Designing a minibinder against a glyoxalase superfamily protein

The surface our binder covers is made of two helical stretches and their adjoining loops, on a glyoxalase superfamily protein from Alphaproteobacteria. The binder is a helical miniprotein of 63 residues. Nothing here is measured in a lab: structures and outcomes alike are computed.

Target sequence: MSETSRLPSLEEIKAQARRLRDALTGQGATVTHSKSLELIAAQYGFRDWNTLHARLGNAPPPRLQVGDHASGLYLGKPFRGKVVSLQRMSSADGVIRVAFDFDEPVNVSKFESFDVFRKRVVCTLGPDGRTVEKTSDGAPHLQLI

Starting binder sequence: SKFEEALKILKKRFKKYRKKDKGKAEDFKIAYLALKYLFKQNNLSPEQAVKTIKNYIKLIEKQ

In silico complex, binder last:
Amino acid sequence: MSETSRLPSLEEIKAQARRLRDALTGQGATVTHSKSLELIAAQYGFRDWNTLHARLGNAPPPRLQVGDHASGLYLGKPFRGKVVSLQRMSSADGVIRVAFDFDEPVNVSKFESFDVFRKRVVCTLGPDGRTVEKTSDGAPHLQLI
Amino acid sequence: SKFEEALKILKKRFKKYRKKDKGKAEDFKIAYLALKYLFKQNNLSPEQAVKTIKNYIKLIEKQ
């Protein structure tokens, strides 16, 4: 496994930093949140937090262009598809509005007795490659892999 | 053991700065405690511990 294939999500990184800070406080060390993030970034081989955050936050927008192929999960189902439109959200840093045209329709049915196919989806993609739109149980509607 | 060697490096850095730069000395003490915690939680291999110490040194001495 390459080192890059094991990076956790931004949320997991922040959780690790909080747990580290709590543990160090319990040992009598005063550690800021910013310092804990720097220590976690160094653990993952990045020279500082800004570099790790940029790696995590530079997910889809710098690497997606109209015409690119992408793959991932849509409502828990594997998809492959083409980016057919892409708009940068000026009011939200690193967030893009993106439309995918799936290579094959994806069956998103929750029930085995009938099919619900989706061929084209529009979503709001954050810098971590996951949509802002979420299911009722908190999972992103779409995530890139 | 590579982990114990990494801890010794951080201790040497703490001692180096204790009289010269109190801020860096405190940062190396914090780094020492962080490395111990992360290794105890099975979050680091010995190889990762060595890479981590190099990055801690760069982080602290760059300031």
């Amino acid at each position: 496994m390459s080192e890059t294939s094991r990076l956790p999500s931004l949320e997991e990184i922040k959780a690790q930093a909080r747990r580290l800070r709590d543990a160090l406080t319990g040992q009598g060390a005063t550690v800021t949140h910013s310092k804990s993030l720097e220590l976690i970034a160094a653990q993952y081989g990045f020279r500082d937090w800004n570099t790790l955050h940029a790696r995590l936050g530079n997910a889809p927008p710098p690497r997606l262009q109209v015409g690119d192929h992408a793959s991932g999960l849509y409502l828990g189902k594997p998809f492959r598809g083409k980016v057919v439109s892409l708009q940068r959200m000026s009011s939200a840093d690193g967030v893009i509005r993106v439309a995918f045209d799936f290579d094959e329709p994806v069956n998103v049915s929750k029930f085995e007795s009938f099919d619900v196919f989706r061929k084209r989806v529009v979503c709001t993609l954050g810098p971590d490659g996951r949509t802002v739109e979420k299911t009722s149980d908190g999972a992103p509607h779409l995530q890139l892999i | 053991s590579k982990f114990e060697e990494a801890l010794k490096i951080l201790k040497k850095r703490f001692k180096k700065y204790r009289k010269k730069d109190k801020g860096k000395a405190e940062d190396f003490k914090i780094a020492y405690l962080a490395l111990k915690y992360l290794f105890k939680q099975n979050n680091l291999s010995p190889e990762q511990a060595v890479k981590t110490i190099k990055n801690y040194i760069k982080l602290i001495e760059k300031q």

On the target, the first stretch presents Gln16, Arg19, Leu20, Ala23, Leu24 and Gln27. A loop from Gly28 to Val31 leads toward the second, which presents Lys35, Glu38, Leu39, Ala42 and Gln43 and is followed by Gly45 and Arg47.

The starting binder meets this surface mainly with helices 2 and 3. From helix 2, Asp27 forms a salt bridge with the target's Lys35, Ile30 rests on its Val31, and Ala34 and Tyr37 lie against its Leu20. The binder's Leu38, Leu44 and Thr52 gather around target Gln43, while Asn55, Tyr56 and Leu59 of helix 3 line the second stretch. All mutations are in the binder, and each mutant is compared with the template, meaning the best design so far.

1. Rank the mutant carrying I30L, Y37I, L38W and L59I against the template: which binds the target more strongly? Prediction: neither; they look equivalent. The binder shifts on the surface. In helix 2, Leu30 keeps target Val31 and adds Leu24, Lys35 and Leu39; Ile37 keeps target Leu20 and Ala23 and adds Leu24; and Trp38 reaches target Tyr44 as well as Gln43. In helix 3, Ile59 trades target Glu38 for Arg47. Hydrophobic residues have replaced hydrophobic residues, which may be why the set is tolerated, but the extra contacts bring no net gain. The template stays.

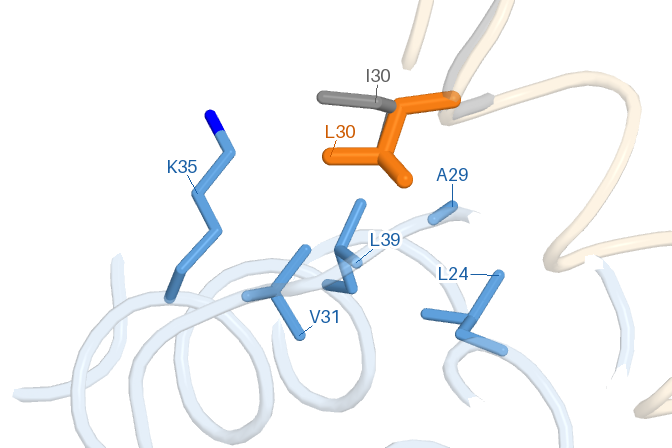
I30L near target Leu24, Val31, Lys35 and Leu39, with the old binder laid onto the new pose; in close-ups the old side chain is gray, the new one orange and the target's residues blue. Only one of the repeated predictions is pictured each time, with dashes for its possible hydrogen bonds; a bond that most other predictions lack is treated as absent in the text.

2. Is it true that L38D, N43H, N55V and Y56E would leave binding unaffected? Prediction: no, binding would drop. Asp38 gains a hydrogen bond to target Gln43, and His43, in the loop after helix 2, only grazes target Gln16 and Arg19. Val55 cannot donate the side-chain hydrogen bond that Asn55 makes to the backbone of target Ala42. Glu56 still touches Ala42 but loses target Leu39, which the tyrosine covers. Putting two carboxylates in place of hydrophobic packing is a plausible cost, though no single mutation can be blamed. We keep the template.

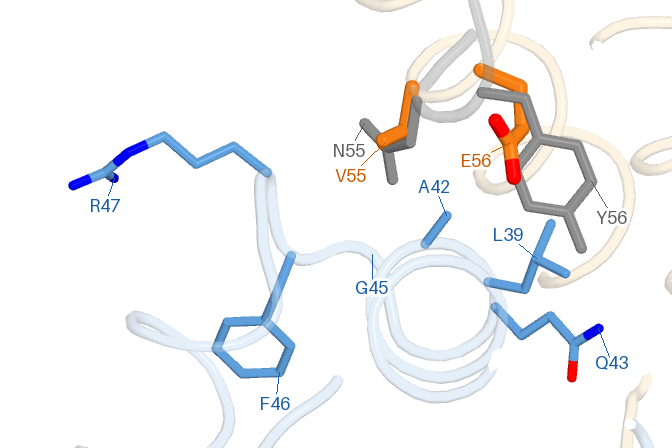
N55V and Y56E with target Leu39, Ala42, Gln43 and Gly45.

3. True or false: L33M, A34M, L38Q and Y56I would boost affinity for the target. Prediction: false; affinity stays level. In helix 2, Leu33 only brushes the target, whereas Met33 settles against its Gln27 and Ala29. Met34 extends from target Leu20 to Leu39, and Gln38 hydrogen-bonds to target Gln43. Ile56 holds target Leu39 but lets go of Ala42. Flexible methionines can adapt to a snug space, and small gains and losses may be cancelling. Nothing is carried forward.

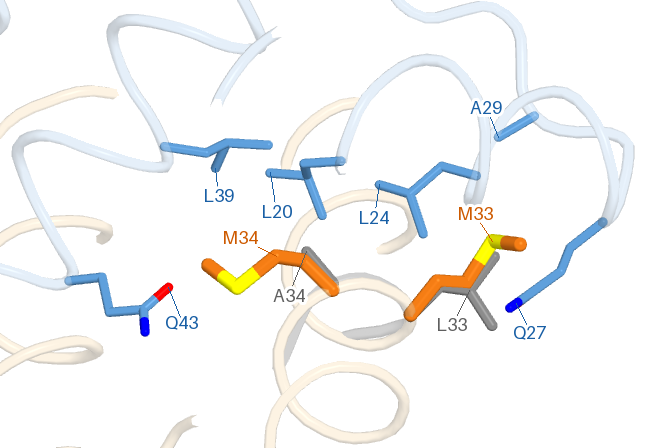
A34M and L33M with target Leu20, Gln27, Ala29 and Leu39, the old binder laid onto the new pose.

4. How does Y37D change affinity for the target? Prediction: it probably lowers it sharply. In the template, the ring of Tyr37 covers target Leu20 and Ala23; with aspartate there, the binder has no reliable placement. A short, charged side chain likely leaves that nonpolar patch uncovered and is costly to take out of water. This mutation comes alone, so the loss belongs to position 37, and the tyrosine stays.

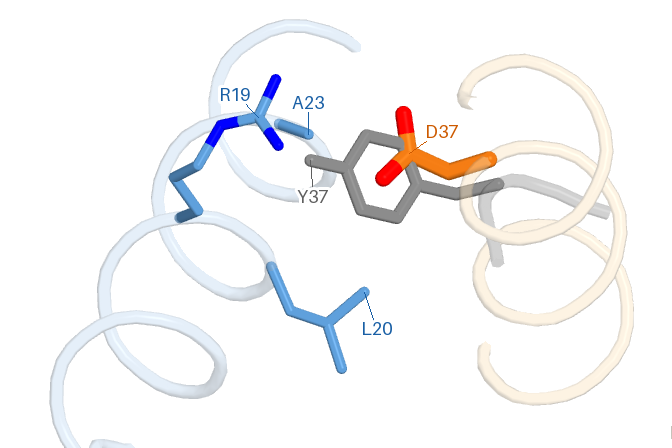
Y37D beside target Arg19, Leu20 and Ala23.

5. Set D27I, I30T, L33A and Q63L against the template: which design binds more strongly? Prediction: the template, by a wide margin. The mutant's position on the target is uncertain, so we reason from what is removed. Ile27 cannot form the salt bridge to target Lys35, Thr30 offers target Val31 a smaller and more polar partner, and Ala33 has less reach than leucine. Gln63, at the binder's end, has no lasting contact to lose. The three helix 2 mutations are the likelier culprits, and the mutant is dropped.

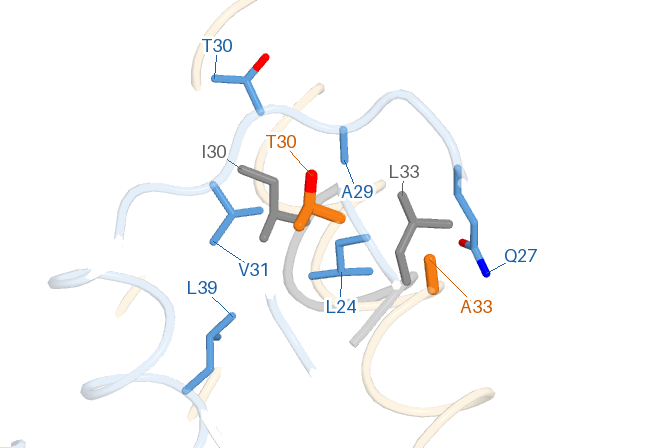
I30T and L33A near target Leu24, Gln27, Ala29 and Val31.

6. Would T52I leave binding to the target unaffected? Prediction: no, binding would fall. Thr52, in helix 3, sits against target Gln43, and the isoleucine version finds no dependable pose. Both side chains branch at the beta carbon, but isoleucine is larger and lacks the hydroxyl. We may infer that this spot beside a polar amide prefers something small and polar. Threonine is retained.

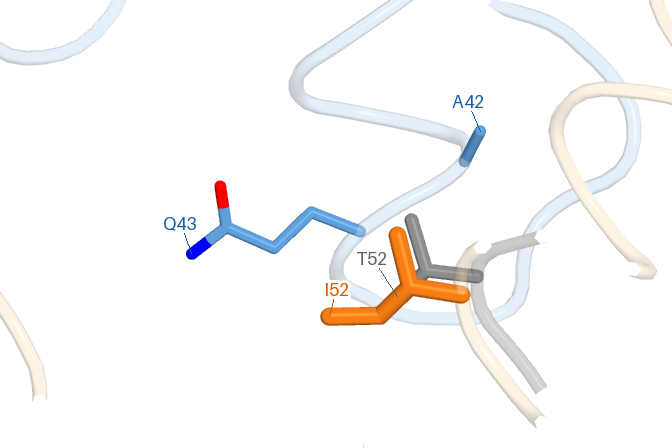
T52I next to target Ala42 and Gln43.

7. True or false: L33Y, A34Q, L38V and Y56M would raise affinity. Prediction: false; affinity goes far down. No trustworthy arrangement of the complex emerges. Tyr33 brings a bulky ring to the edge of the target's first stretch, and Gln34 puts an amide where alanine meets target Leu20. Val38 shortens a side chain that touches target Gln43, while Met56 removes the ring from target Leu39 and Ala42. Mutant 3 alters the same four positions at no predicted cost, so the choice of side chains matters. The template stands.

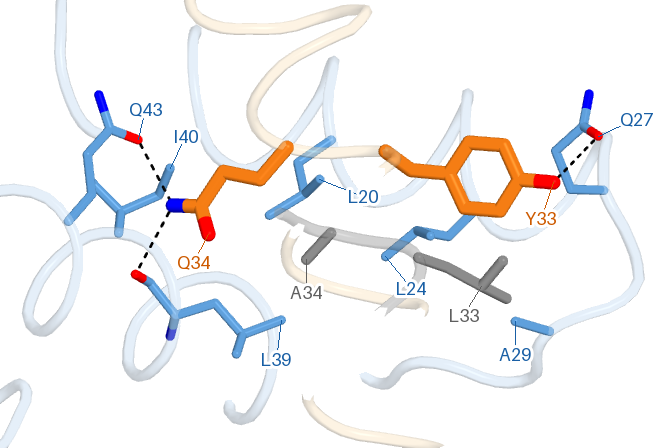
A34Q and L33Y among target Leu20, Leu24, Gln27 and Leu39.

8. What do D27N, I30T, T52V and L59G do to affinity? Prediction: they probably lower it greatly. The binder's placement is unresolved. Asn27 lacks the charge that pairs with target Lys35, Thr30 reduces the nonpolar surface facing target Val31, and Val52 removes the hydroxyl near target Gln43. Gly59 gives up the side chain that meets target Glu38, and glycine also tends to destabilize helices. Any of these could contribute, and none is kept.

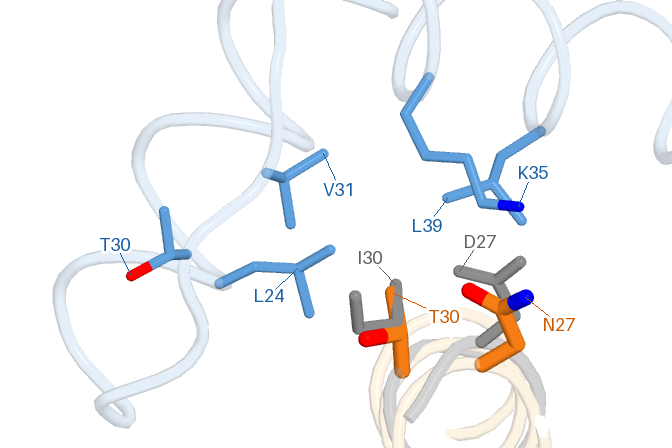
I30T and D27N with target Val31, Lys35 and Leu39.

9. Rank K2L, L35V and N43M against the template: which binds more strongly? Prediction: the mutant appears stronger. Positions 2, in helix 1, and 35, in helix 2, make no persistent target contact before or after. In the loop, the binder's Asn43 hardly reaches target Gln43, whereas Met43 lies against target Gln16. The binder's Tyr56 also gains a hydrogen bond to the backbone of target Leu39. Methionine's long, flexible chain is an appealing explanation, but it is not tested alone. All three mutations enter the template.

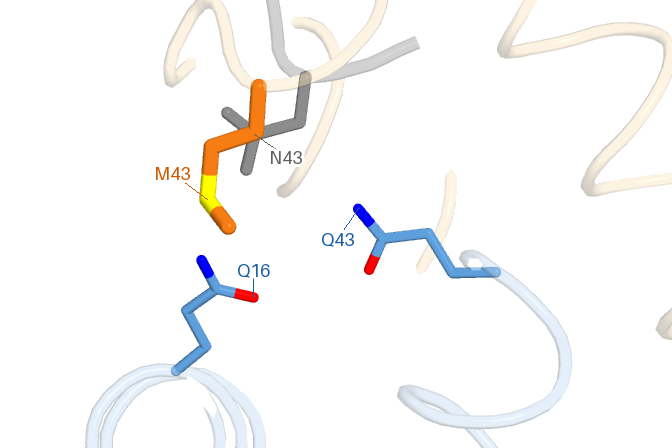
N43M with target Gln16 and Gln43.

10. Is it true that I30F, M43R, T52L and K62W would make no difference to binding? Prediction: no, binding would drop steeply. The mutant cannot be placed with confidence. Phe30 may crowd target Val31, and Arg43 puts a charge where methionine meets target Gln16. Leu52, like the earlier isoleucine, adds nonpolar bulk beside target Gln43. Trp62 replaces a helix 3 lysine that only skims target Arg47. We cannot separate these effects, and the template is unchanged.

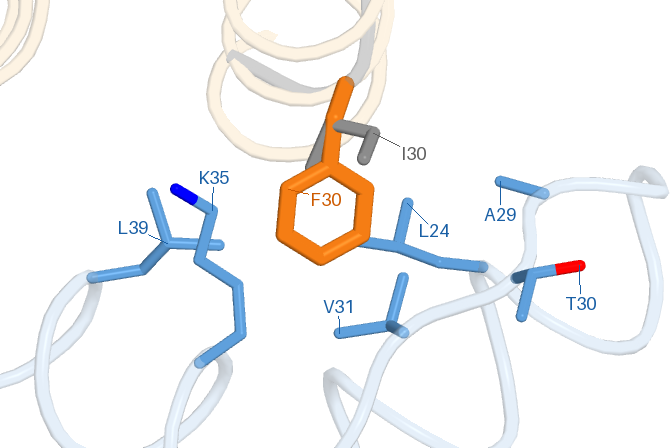
I30F near target Leu24, Val31 and Leu39, with the mutant laid onto the earlier design's pose.

11. True or false: K29R, K36R, I53S and K54Y would boost affinity. Prediction: true, affinity goes up. None of the four original residues holds a steady contact with the target. In helix 2, Arg29 now brushes target Gln27, Gly28 and Ala29, and Arg36 hydrogen-bonds to Gln27. Arginine keeps lysine's charge while offering more reach and more hydrogen-bond donors. Ser53 and Tyr54, in helix 3, remain out of contact. The credit belongs to the set, and this mutant becomes the template.

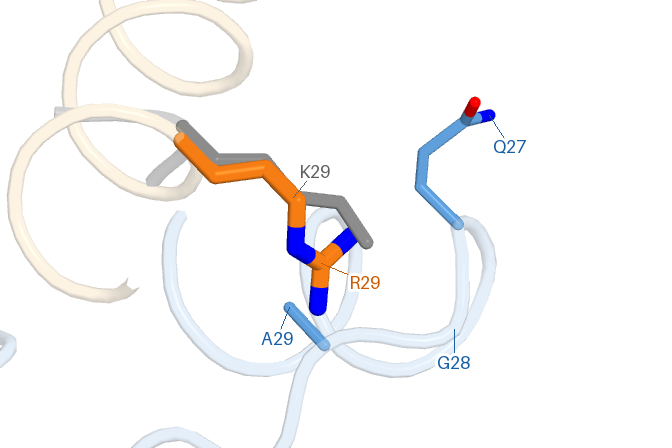
K29R beside target Gln27, Gly28 and Ala29.

12. How do L33W, A34F and Y56D change affinity? Prediction: they probably reduce it severely. In the current template, Leu33 rests on target Gln27, Ala34 lightly touches target Leu20 and Leu24, and Tyr56 lies over target Leu39 and Ala42. The mutant has no convincing pose. Two large rings may keep helix 2 from seating, while Asp56 replaces a broad contact surface with a small charged group. We stay with the template.

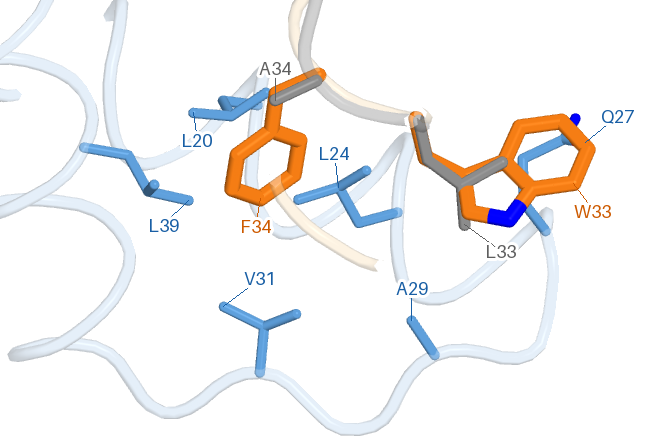
A34F and L33W near target Leu20, Leu24 and Gln27, with the mutant laid onto the earlier design's pose.

13. Compare L33V with the template: which binds more strongly? Prediction: the template does. Val33 keeps the contact with target Gln27 and adds Leu24, which the binder's Ile30 now touches too. These contacts do not explain the loss. One possibility is that valine, being branched close to the backbone, suits helix 2 less well than leucine. Leu33 remains.

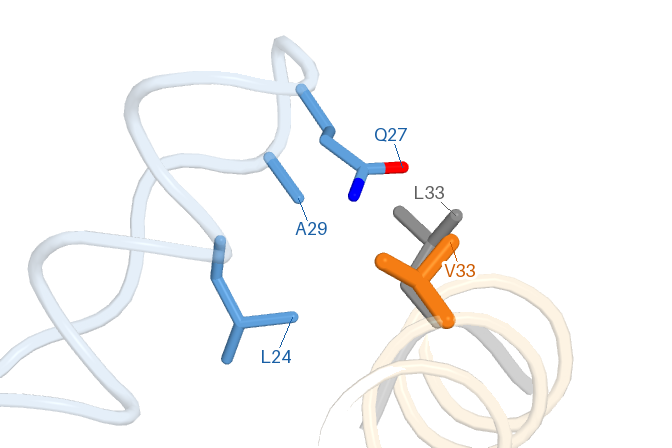
L33V with target Leu24, Gln27 and Ala29.

14. Is it true that K51Q would leave binding unaffected? Prediction: no, binding would rise. Position 51 lies in helix 3, and neither lysine nor glutamine there makes a sustained contact with the target, so the contacts offer no explanation. Removing a positive charge from a lysine-rich binder might ease repulsion, but that is conjecture. Gln51 joins the template.

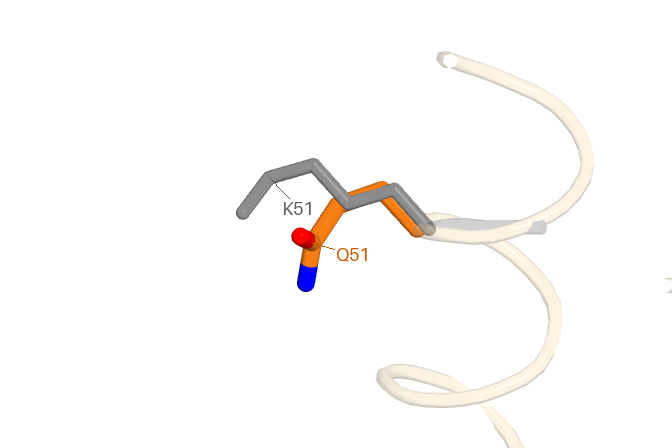
K51Q, with no target residue close enough to be drawn.

15. True or false: I30A, A34I, R36K and Y37F would strengthen binding. Prediction: false; affinity falls a long way. The pose becomes uncertain. Ala30 removes most of the side chain that meets target Val31, and Ile34 adds branched bulk near target Leu20 and Leu24. Lys36 undoes the arginine that bonds to target Gln27. Phe37 keeps a ring for target Leu20 and Ala23 but drops the hydroxyl. Poorer packing at 30 and 34 is a reasonable suspicion, though unproven, and the mutant is set aside.

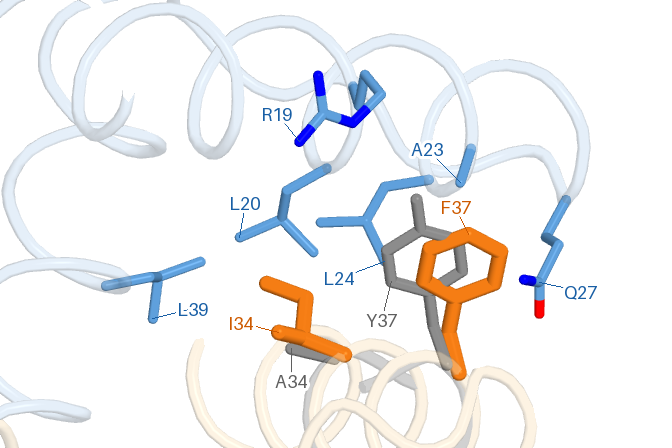
Y37F and A34I near target Leu20, Ala23 and Leu24, with the mutant laid onto the earlier design's pose.

16. How does L33F change affinity for the target? Prediction: it probably lowers it a great deal. Leu33 now nestles against target Leu24 and Gln27, but Phe33 turns up against target Gln43, with the binder in a different pose. The ring apparently does not fit the original site. That agrees with the mutants containing Tyr33 and Trp33, and here the position is tested alone. Leucine stays.

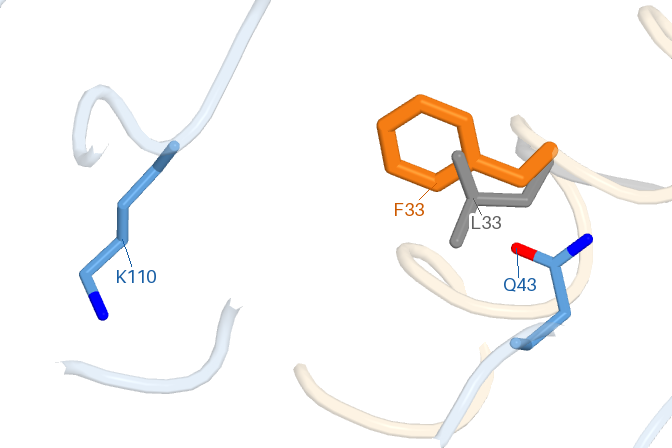
L33F with target Gln43 and Lys110, the old binder laid onto the new pose.

17. Rank R36Q against the template: which binds more strongly? Prediction: neither; they appear about equal. Arg36 hydrogen-bonds to target Gln27, while the shorter Gln36 makes no regular contact. The bond therefore seems dispensable, perhaps because water satisfies these groups equally well at the rim of the interface. This cautions us against crediting it for the gain in mutant 11. The template keeps Arg36.

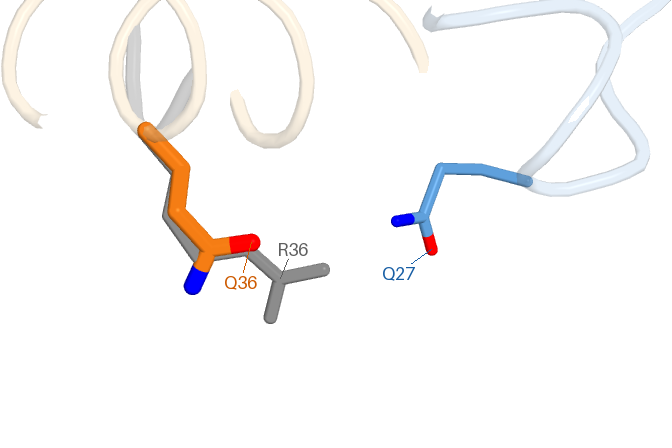
R36Q beside target Gln27.

18. Would R29A, M43L and Y56F leave binding as it is? Prediction: no, binding would drop substantially. Ala29 loses the light touch on target Gln27, Gly28 and Ala29. Leu43 gives up target Gln16 and only grazes target Gln43. Phe56 still covers target Leu39 and Ala42, but without a hydroxyl it cannot bond to the Leu39 backbone. The binder's Lys62 gains a hydrogen bond to the backbone of target Arg47, evidently without making up the difference. The loss cannot be assigned to one mutation, and the template is retained.

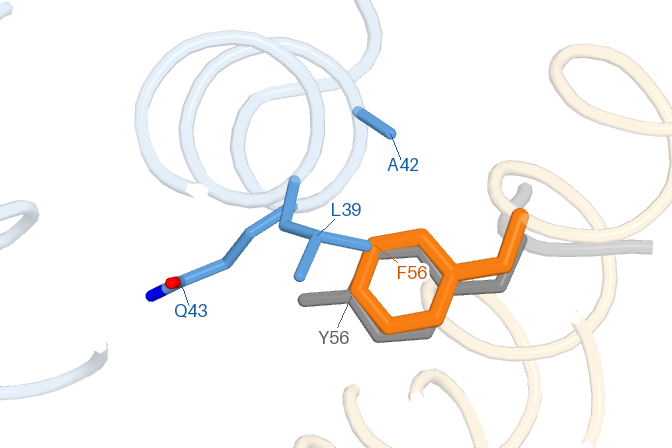
Y56F with target Leu39, Ala42 and Gln43.

The best design overall is mutant 14, which carries K2L, K29R, L35V, K36R, N43M, K51Q, I53S and K54Y. It is predicted to bind far better than the starting design, and its modelled interface is confident.

Final binder sequence: SLFEEALKILKKRFKKYRKKDKGKAEDFRIAYLAVRYLFKQNMLSPEQAVQTSYNYIKLIEKQ

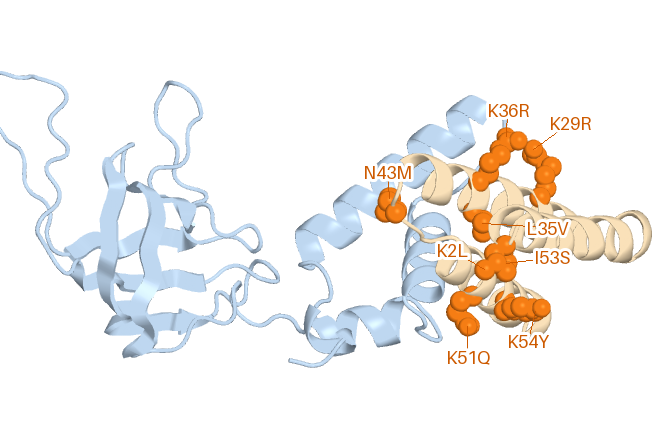
The whole final complex, with the target pale blue, the binder pale orange and the side chains that differ from the start as orange spheres.

So what does this target want from a binder? The predictions favor nonpolar cover for its Leu20, Ala23, Leu24 and Val31, supplied by the binder's Tyr37, Leu33 and Ile30. Single mutations argue against aspartate at 37, and against phenylalanine or valine at 33. Isoleucine at 37, leucine at 30 and methionine at 33 or 34 are tolerated in combinations. Alanine remains the safe choice at 34.

Around target Gln43, the predictions favor a small, polar Thr52 over isoleucine, flanked by Leu38 and Leu44. The best design also keeps Asp27 paired with target Lys35, Met43 against target Gln16, and Asn55 and Tyr56 bonded to the backbone of target Ala42 and Leu39, respectively. Support for these four comes only from grouped mutations, as does the warning against acidic residues at 56.

At the rim, position 36 accepts arginine or glutamine, and away from the contact surface Gln51 is preferred to lysine. The predictions favor preserving the central contacts and exploring the periphery, while avoiding charge on the nonpolar patch and added rings in the middle of helix 2.